# Substitutions in a nanobody directed at a head-to-tail stopper

The target, a head-to-tail stopper from Actinomycetes: MRIDSPLPFHGNVVWLTREQGGRDTGPPPTPPDQDYAATGFVPPANATTGLASIVLRVQDRKAWRSPADAAWLVADNVPPHRVTDGDVIVLTEGRREVGYFHVEFVDPVV

The starting binder, a 113-residue nanobody: EVQLVESGGGVVQPGGSLRLSCVASRIDVEDSLMAWYRQTPGNQRDWLATIFPDGGTSYADSVKGRFTVSRDNAKNTVYLQMNSLRPEDTALYYCRDEFYDYWGQGTLVTVSS

In silico complex, binder last:
Amino acid sequence: MRIDSPLPFHGNVVWLTREQGGRDTGPPPTPPDQDYAATGFVPPANATTGLASIVLRVQDRKAWRSPADAAWLVADNVPPHRVTDGDVIVLTEGRREVGYFHVEFVDPVV
Amino acid sequence: EVQLVESGGGVVQPGGSLRLSCVASRIDVEDSLMAWYRQTPGNQRDWLATIFPDGGTSYADSVKGRFTVSRDNAKNTVYLQMNSLRPEDTALYYCRDEFYDYWGQGTLVTVSS
Repeated sequence: MRIDSPLPFHGNVVWLTREQGGRDTGPPPTPPDQDYAATGFVPPANATTGLASIVLRVQDRKAWRSPADAAWLVADNVPPHRVTDGDVIVLTEGRREVGYFHVEFVDPVV
Repeated sequence: EVQLVESGGGVVQPGGSLRLSCVASRIDVEDSLMAWYRQTPGNQRDWLATIFPDGGTSYADSVKGRFTVSRDNAKNTVYLQMNSLRPEDTALYYCRDEFYDYWGQGTLVTVSS
């Protein structure tokens, strides 16, 4: 899938290796014409208190660290905390933490 | 291990409707990223629709407005409601758990007059 909405979060994704508890097969093999989709939360929230659906447009889909743009995929759930510059979003697939998105900057709210 | 079992495929006339089901075991569909794909002979599997843990949905352009993905968490089942079916929708339809990379065996949909 690939979303049409703006991706206001800009930064870098860092994937966990299998040995660190991440995906068994390495960085997600998202096709070039699609966005990576998962869930995530922003500390001090956790998977119980602040979990929301997130999409990432990753520049280098084979790299363990890559520039990426991201957005919450909001239906009825909005995270309780506004994402700001310097935040880290913990990326999850079910109960597995698979990576971190380091937010460098966020597009201005219009 | 995780098992995904699709059902509800069959033969239908153009313009008709079908609802596919995907019953999951050993995972909770509510906690996973569940998707539908289809495959025609000689081609790769095409993504159709995804339902997110928070209930959000996304669709491929070719099915947007005709297909609806949903789930029933109590039955641990994901659905694909297919309306306004066309002969080009004839394919083997698969359910997938995107987080754990599990596939069902597929259910065949044939749209012909």

The site combines target strand segments around A37–T39, A52–V55 and T92–E93 with loop residues such as M1, R23, L73 and G94. The binder approaches it with its three CDR loops and part of its framework. Residues are numbered sequentially along each chain, not by an antibody convention.

All structures and outcomes here are computed, and none has been confirmed by experiment. Each variant is made from, and compared with, the best design so far, called the working design.

## G56→R/F99→L

Binder G56, in CDR2, has no steady contact. F99, in CDR3, rests against target A38, E93 and G94, and its backbone hydrogen-bonds to target R96. Should this pair be adopted, the target is predicted to be held far more weakly. No reliable pose emerges, and either the added bulk of arginine or the lost ring could be responsible.

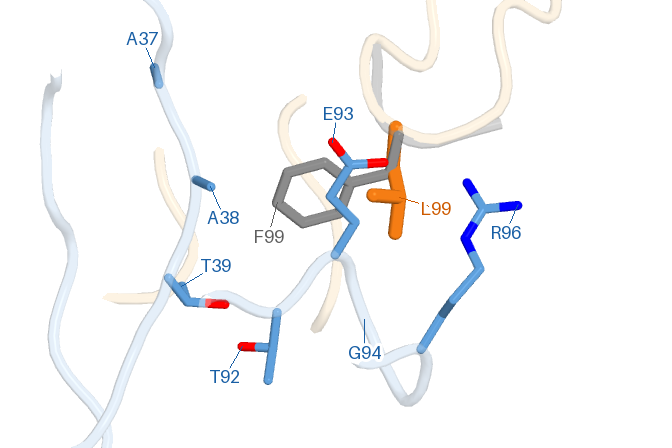
F99→L on the earlier pose near target A38, E93 and G94, with the old side chain gray, the new one orange and target residues blue. Each close-up shows one of several predicted models, with close polar atoms joined by dashes; only those that persist from model to model count as bonds in the text.

## L33→V/Y100→G/D101→S

Binder L33, in CDR1, touches target A37. In CDR3, Y100 grazes target E93–R96, and D101 forms a salt bridge with target R23. For the binder carrying these substitutions, predicted association is strongly disfavored relative to the working design. Its placement is uncertain. Every side chain shrinks and a charge pair disappears, so the causes cannot be separated.

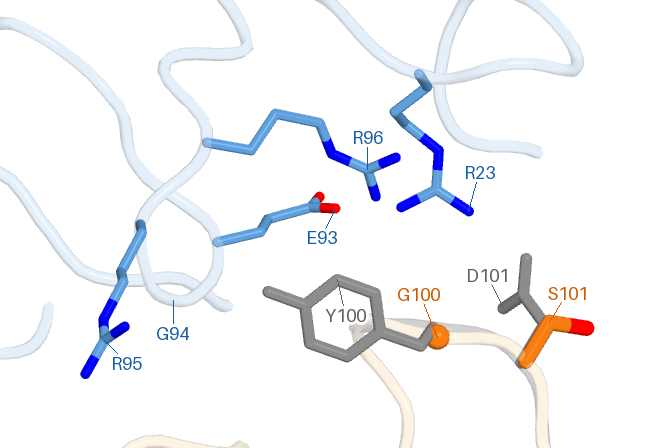
Y100→G/D101→S laid onto the earlier pose, with target R23 and E93–R96.

## Y100→F

This substitution removes only the hydroxyl from binder Y100, at the fringe of target E93–R96. The variant is predicted to bind about as well, and Y100 stays. Phenylalanine just brushes target E93, which suggests that the hydroxyl contributes little.

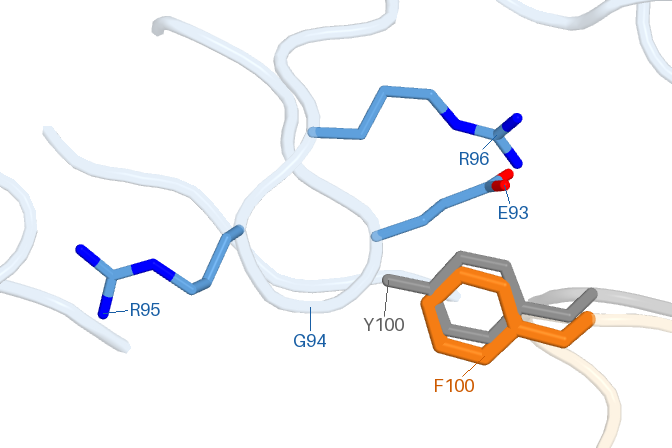
Y100→F beside target E93, G94, R95 and R96.

## F52→A

Binder F52, in CDR2, lies against target M1, A37, S53 and L73. Against the working design, F52→A is computed to bind more weakly. The variant has no dependable pose, probably because a methyl group cannot span the largely nonpolar patch that the ring covers.

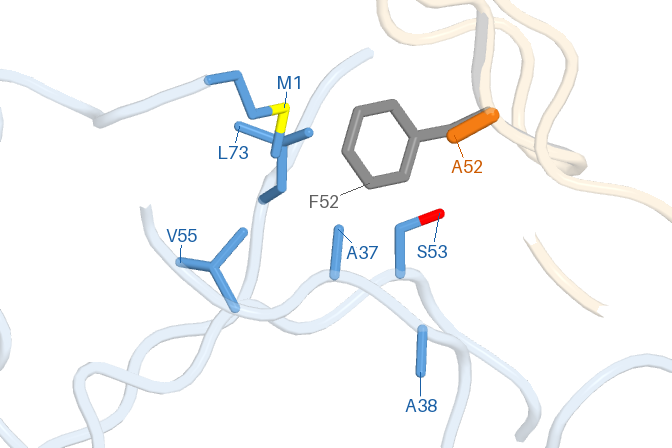
F52→A laid onto the earlier pose among target M1, A37, S53 and L73.

## P53→E/D54→P/G56→L

In CDR2, binder P53 touches target T39, while D54 hydrogen-bonds to target S53, including its backbone, and contacts target N77. Binder G56 has no regular partner. With these substitutions in place, modelled engagement is far worse than in the working design. No convincing complex forms. Moving a proline and replacing a glycine may distort the loop, but no single change can be blamed.

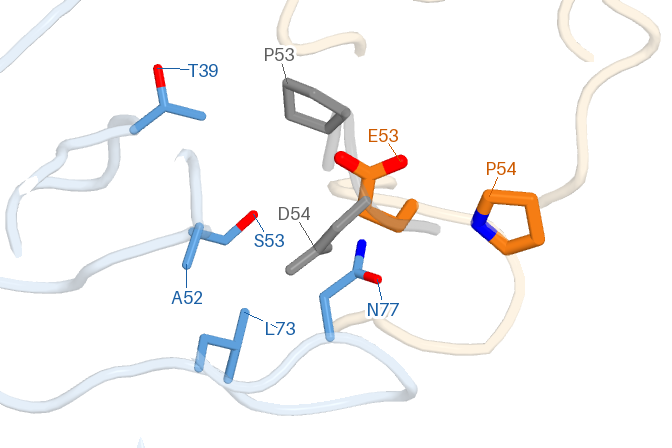
P53→E/D54→P laid onto the earlier pose near target T39, A52, S53 and N77.

## F52→Q/F99→E

The ring of binder F52 covers the patch around target M1 and L73, and that of F99 meets target A38, E93 and G94. Should both become polar, the expected hold on the target is far weaker. The pose is unresolved. Lost aromatic packing is a plausible cause, as is an acid placed near target E93.

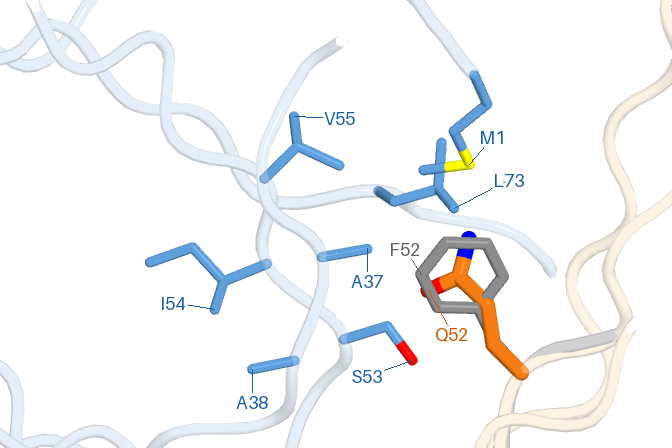
F52→Q laid onto the earlier pose, with target M1, A37, S53 and L73.

## S58→Y/F99→M

Binder S58, in CDR2, touches target M1, and F99 again starts against target A38, E93 and G94. For this variant, predicted association is heavily disfavored, with no trustworthy pose. Tyrosine may crowd target M1, or flexible methionine may substitute poorly for a flat ring.

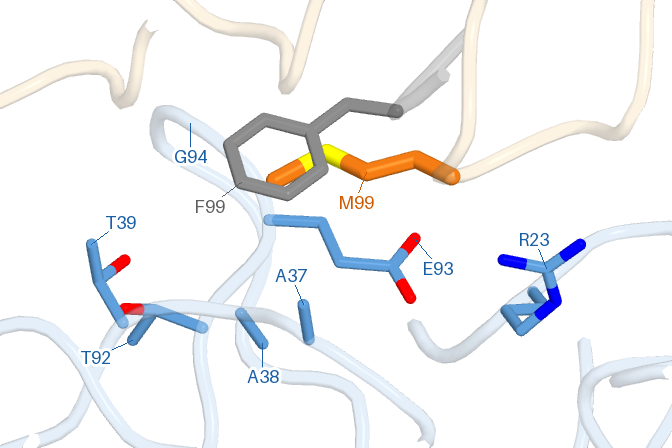
F99→M near target A38, E93 and G94.

## D101→F

Binder D101 pairs its negative charge with target R23. The D101→F variant is predicted to bind much worse and cannot be placed reliably. Phenylalanine cannot form a salt bridge, so this single substitution suggests that the charge pair helps anchor CDR3.

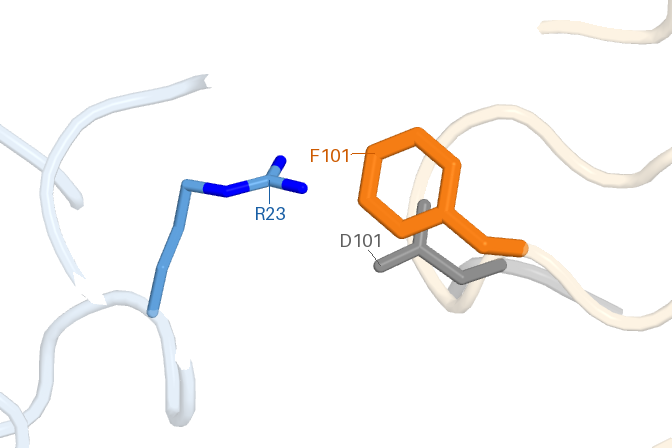
D101→F laid onto the earlier pose beside target R23.

## D54→L

Binder D54 hydrogen-bonds to target S53 and touches target N77. Against the working design, D54→L gives far stronger predicted binding, and it is carried forward.

Leucine gives up those contacts and settles against target L51 and A52. Elsewhere, binder F99 gains a backbone hydrogen bond to target R23 and loses contact with target G94. A carboxylate is costly to strip of water, so nonpolar packing here may be worth more than the original hydrogen bonds.

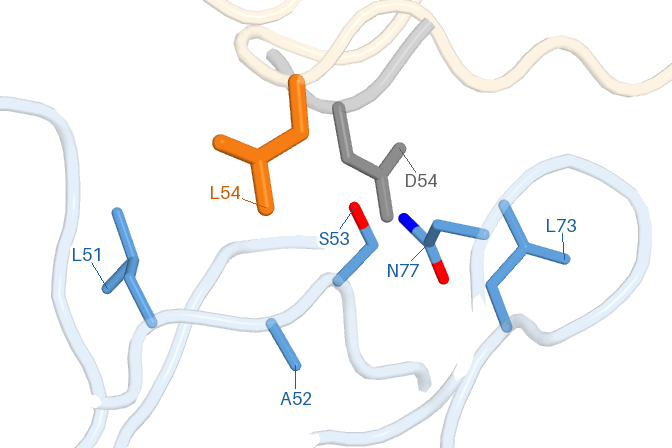
D54→L among target L51, A52, S53 and N77.

## F99→L

Binder F99 now contacts target A38 and E93, with backbone hydrogen bonds to target R23 and R96. With leucine in its place, the target is predicted to be engaged far worse, and no settled pose appears. Leucine is also hydrophobic and offers the same backbone groups, so the ring's size and flat shape probably matter.

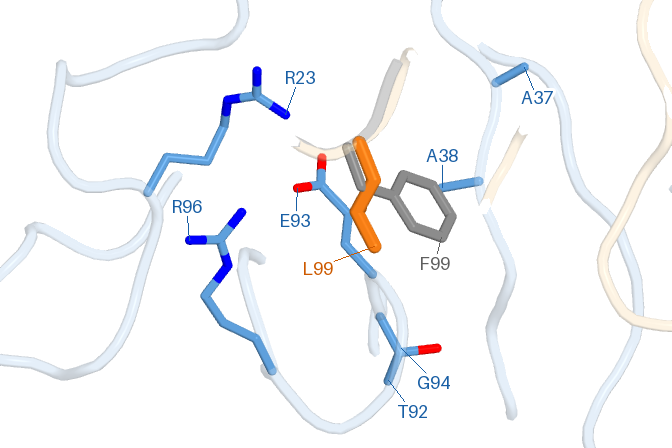
F99→L laid onto the earlier pose near target R23, A38, E93 and R96.

## D31→L

Binder D31, in CDR1, only skims target G94. Should D31→L be adopted, the modelled grip on the target becomes far weaker.

Leucine makes only glancing contact with target L51, G94 and R95, and the binder shifts. New hydrogen bonds link binder P53, L54 and Y100 to target S53, N77 and E93, respectively. However, binder W47 and T50 leave target M1, and binder F52 leaves target A37. The lost packing may outweigh the new bonds, although the contacts do not explain the shift itself.

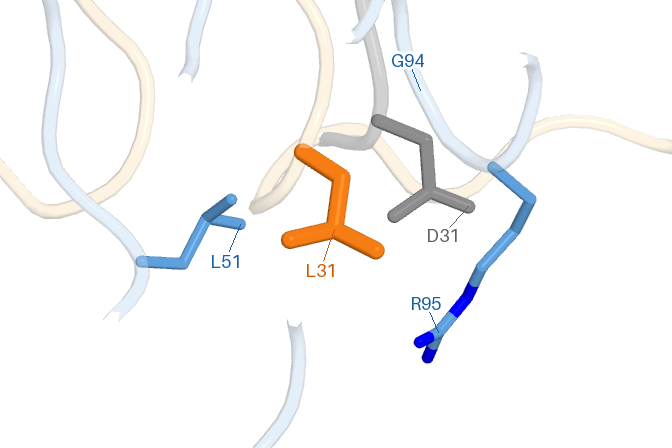
D31→L beside target L51, G94 and R95.

## L33→M/G56→K/D101→Q

Binder L33 touches target A37, G56 lies just within reach of target D76, and D101 pairs with target R23. For the binder carrying all three substitutions, computed association is strongly disfavored. No credible pose is found. Losing the salt bridge may suffice, but the longer side chains at 33 and 56 could contribute.

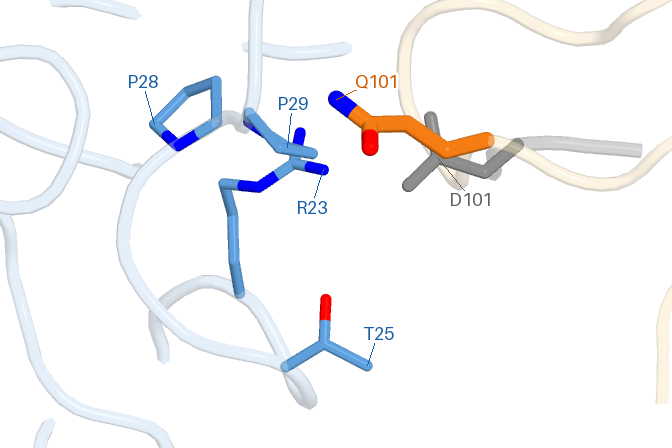
D101→Q near target R23, T25, P28 and P29.

## F52→D

Binder F52 still spans target M1, A37, S53 and L73. The F52→D variant is expected to bind far worse, and its position is undetermined. Aspartate both removes the ring and brings a charge to a mostly nonpolar surface, which may explain why it fares worse than alanine did in the earlier background.

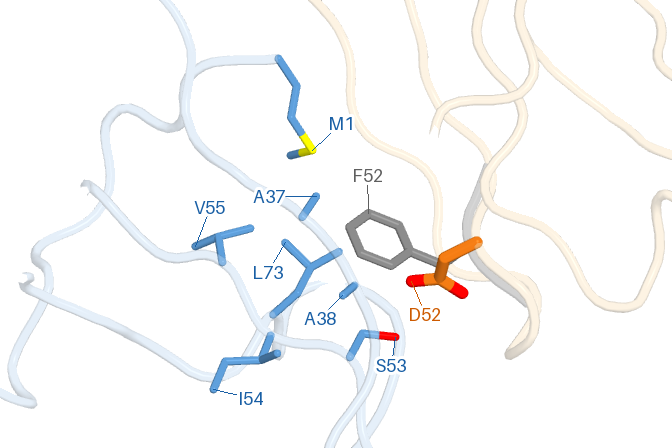
F52→D laid onto the earlier pose among target M1, A37, S53 and L73.

## G56→D/F99→Y

Binder G56 scarcely reaches target D76, while F99 contacts target A38 and E93 and bonds through its backbone to target R23 and R96. Against the working design, this pair gives stronger predicted binding, and both substitutions are kept.

Binder D56 hydrogen-bonds to target S53 and N77 and lies against target L73 and V74. Y99 preserves the ring and its contacts. The new interactions point toward D56, which engages the polar residues once met by binder D54, but neither substitution is tested alone.

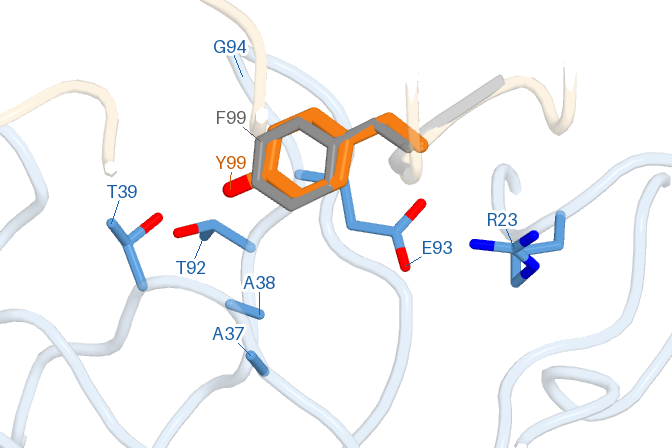
F99→Y near target R23, A38 and E93.

## D31→L/P53→E/L54→P

Binder D31 grazes target G94, P53 touches target T39, and L54 rests on target L51 and A52. With these substitutions in place, the target is predicted to be engaged better, and this becomes the working design.

Binder L31 forms a backbone-to-backbone hydrogen bond with target G94 and lies against target R95. Binder E53 keeps the contact with target T39 and bonds to the backbone of target G94, while P54 meets target T39 and A52. Binder F52 also reaches target A38. In exchange, binder Y37 loses a hydrogen bond to target Q34, D56 leaves target L73, and Y99 loses its bond to target R96.

Each new residue has appeared in a variant that fared much worse. Their effects therefore seem to depend on their neighbors, perhaps because CDR1 and CDR2 now meet target G94 together.

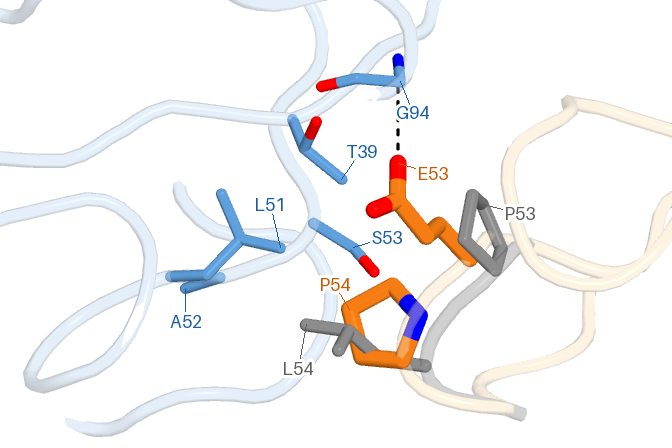
P53→E/L54→P near target T39, L51, A52 and G94.

## D101→Q

Binder D101 retains its salt bridge to target R23. Should neutral glutamine replace it, the target is predicted to be held far more weakly, so aspartate stays.

Q101 only brushes target P29 and T30, and the binder moves. Binder Y37 gains contact with target M1 and binder Q44 bonds to target D33, but binder L31 leaves target R95 and binder F52 leaves target M1 and A37. Polarity without charge appears insufficient to hold the pose.

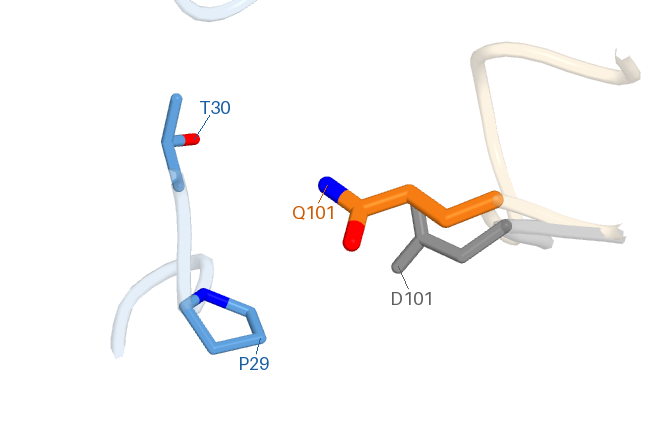
D101→Q near target P29 and T30, with the old binder laid onto the new pose.

## The resulting design

The best design carries D31→L/P53→E/D54→P/G56→D/F99→Y. Its interface is modelled with confidence, and its predicted binding is far better than that of the starting nanobody.

Its sequence: EVQLVESGGGVVQPGGSLRLSCVASRIDVELSLMAWYRQTPGNQRDWLATIFEPGDTSYADSVKGRFTVSRDNAKNTVYLQMNSLRPEDTALYYCRDEYYDYWGQGTLVTVSS

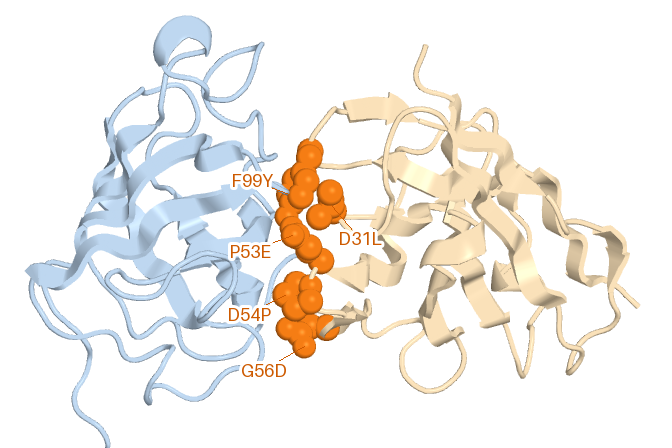
The final complex, with the target pale blue, the binder pale orange and the side chains that differ from the start as orange spheres.

## What this target wants from a binder

The predictions favor phenylalanine at binder position 52, over target M1, A37 and L73, and an aromatic ring at 99, against target A38 and E93. They also favor aspartate at 101, paired with target R23. Small or charged residues at 52, leucine at 99 and neutral residues at 101 are best avoided.

Around these anchors, the models prefer a nonpolar residue at binder position 54, near target A52. Aspartate at 56, bonded to target S53, belongs to an improved variant, whereas arginine, lysine and leucine there occur only in unfavorable combinations. Binder L31 and E53 are supported only together with P54, and leucine at 31 is disfavored when introduced alone. Position 100 tolerates either tyrosine or phenylalanine. Binder D61 remains close to the like-charged target D4, a possible repulsion that no variant examines.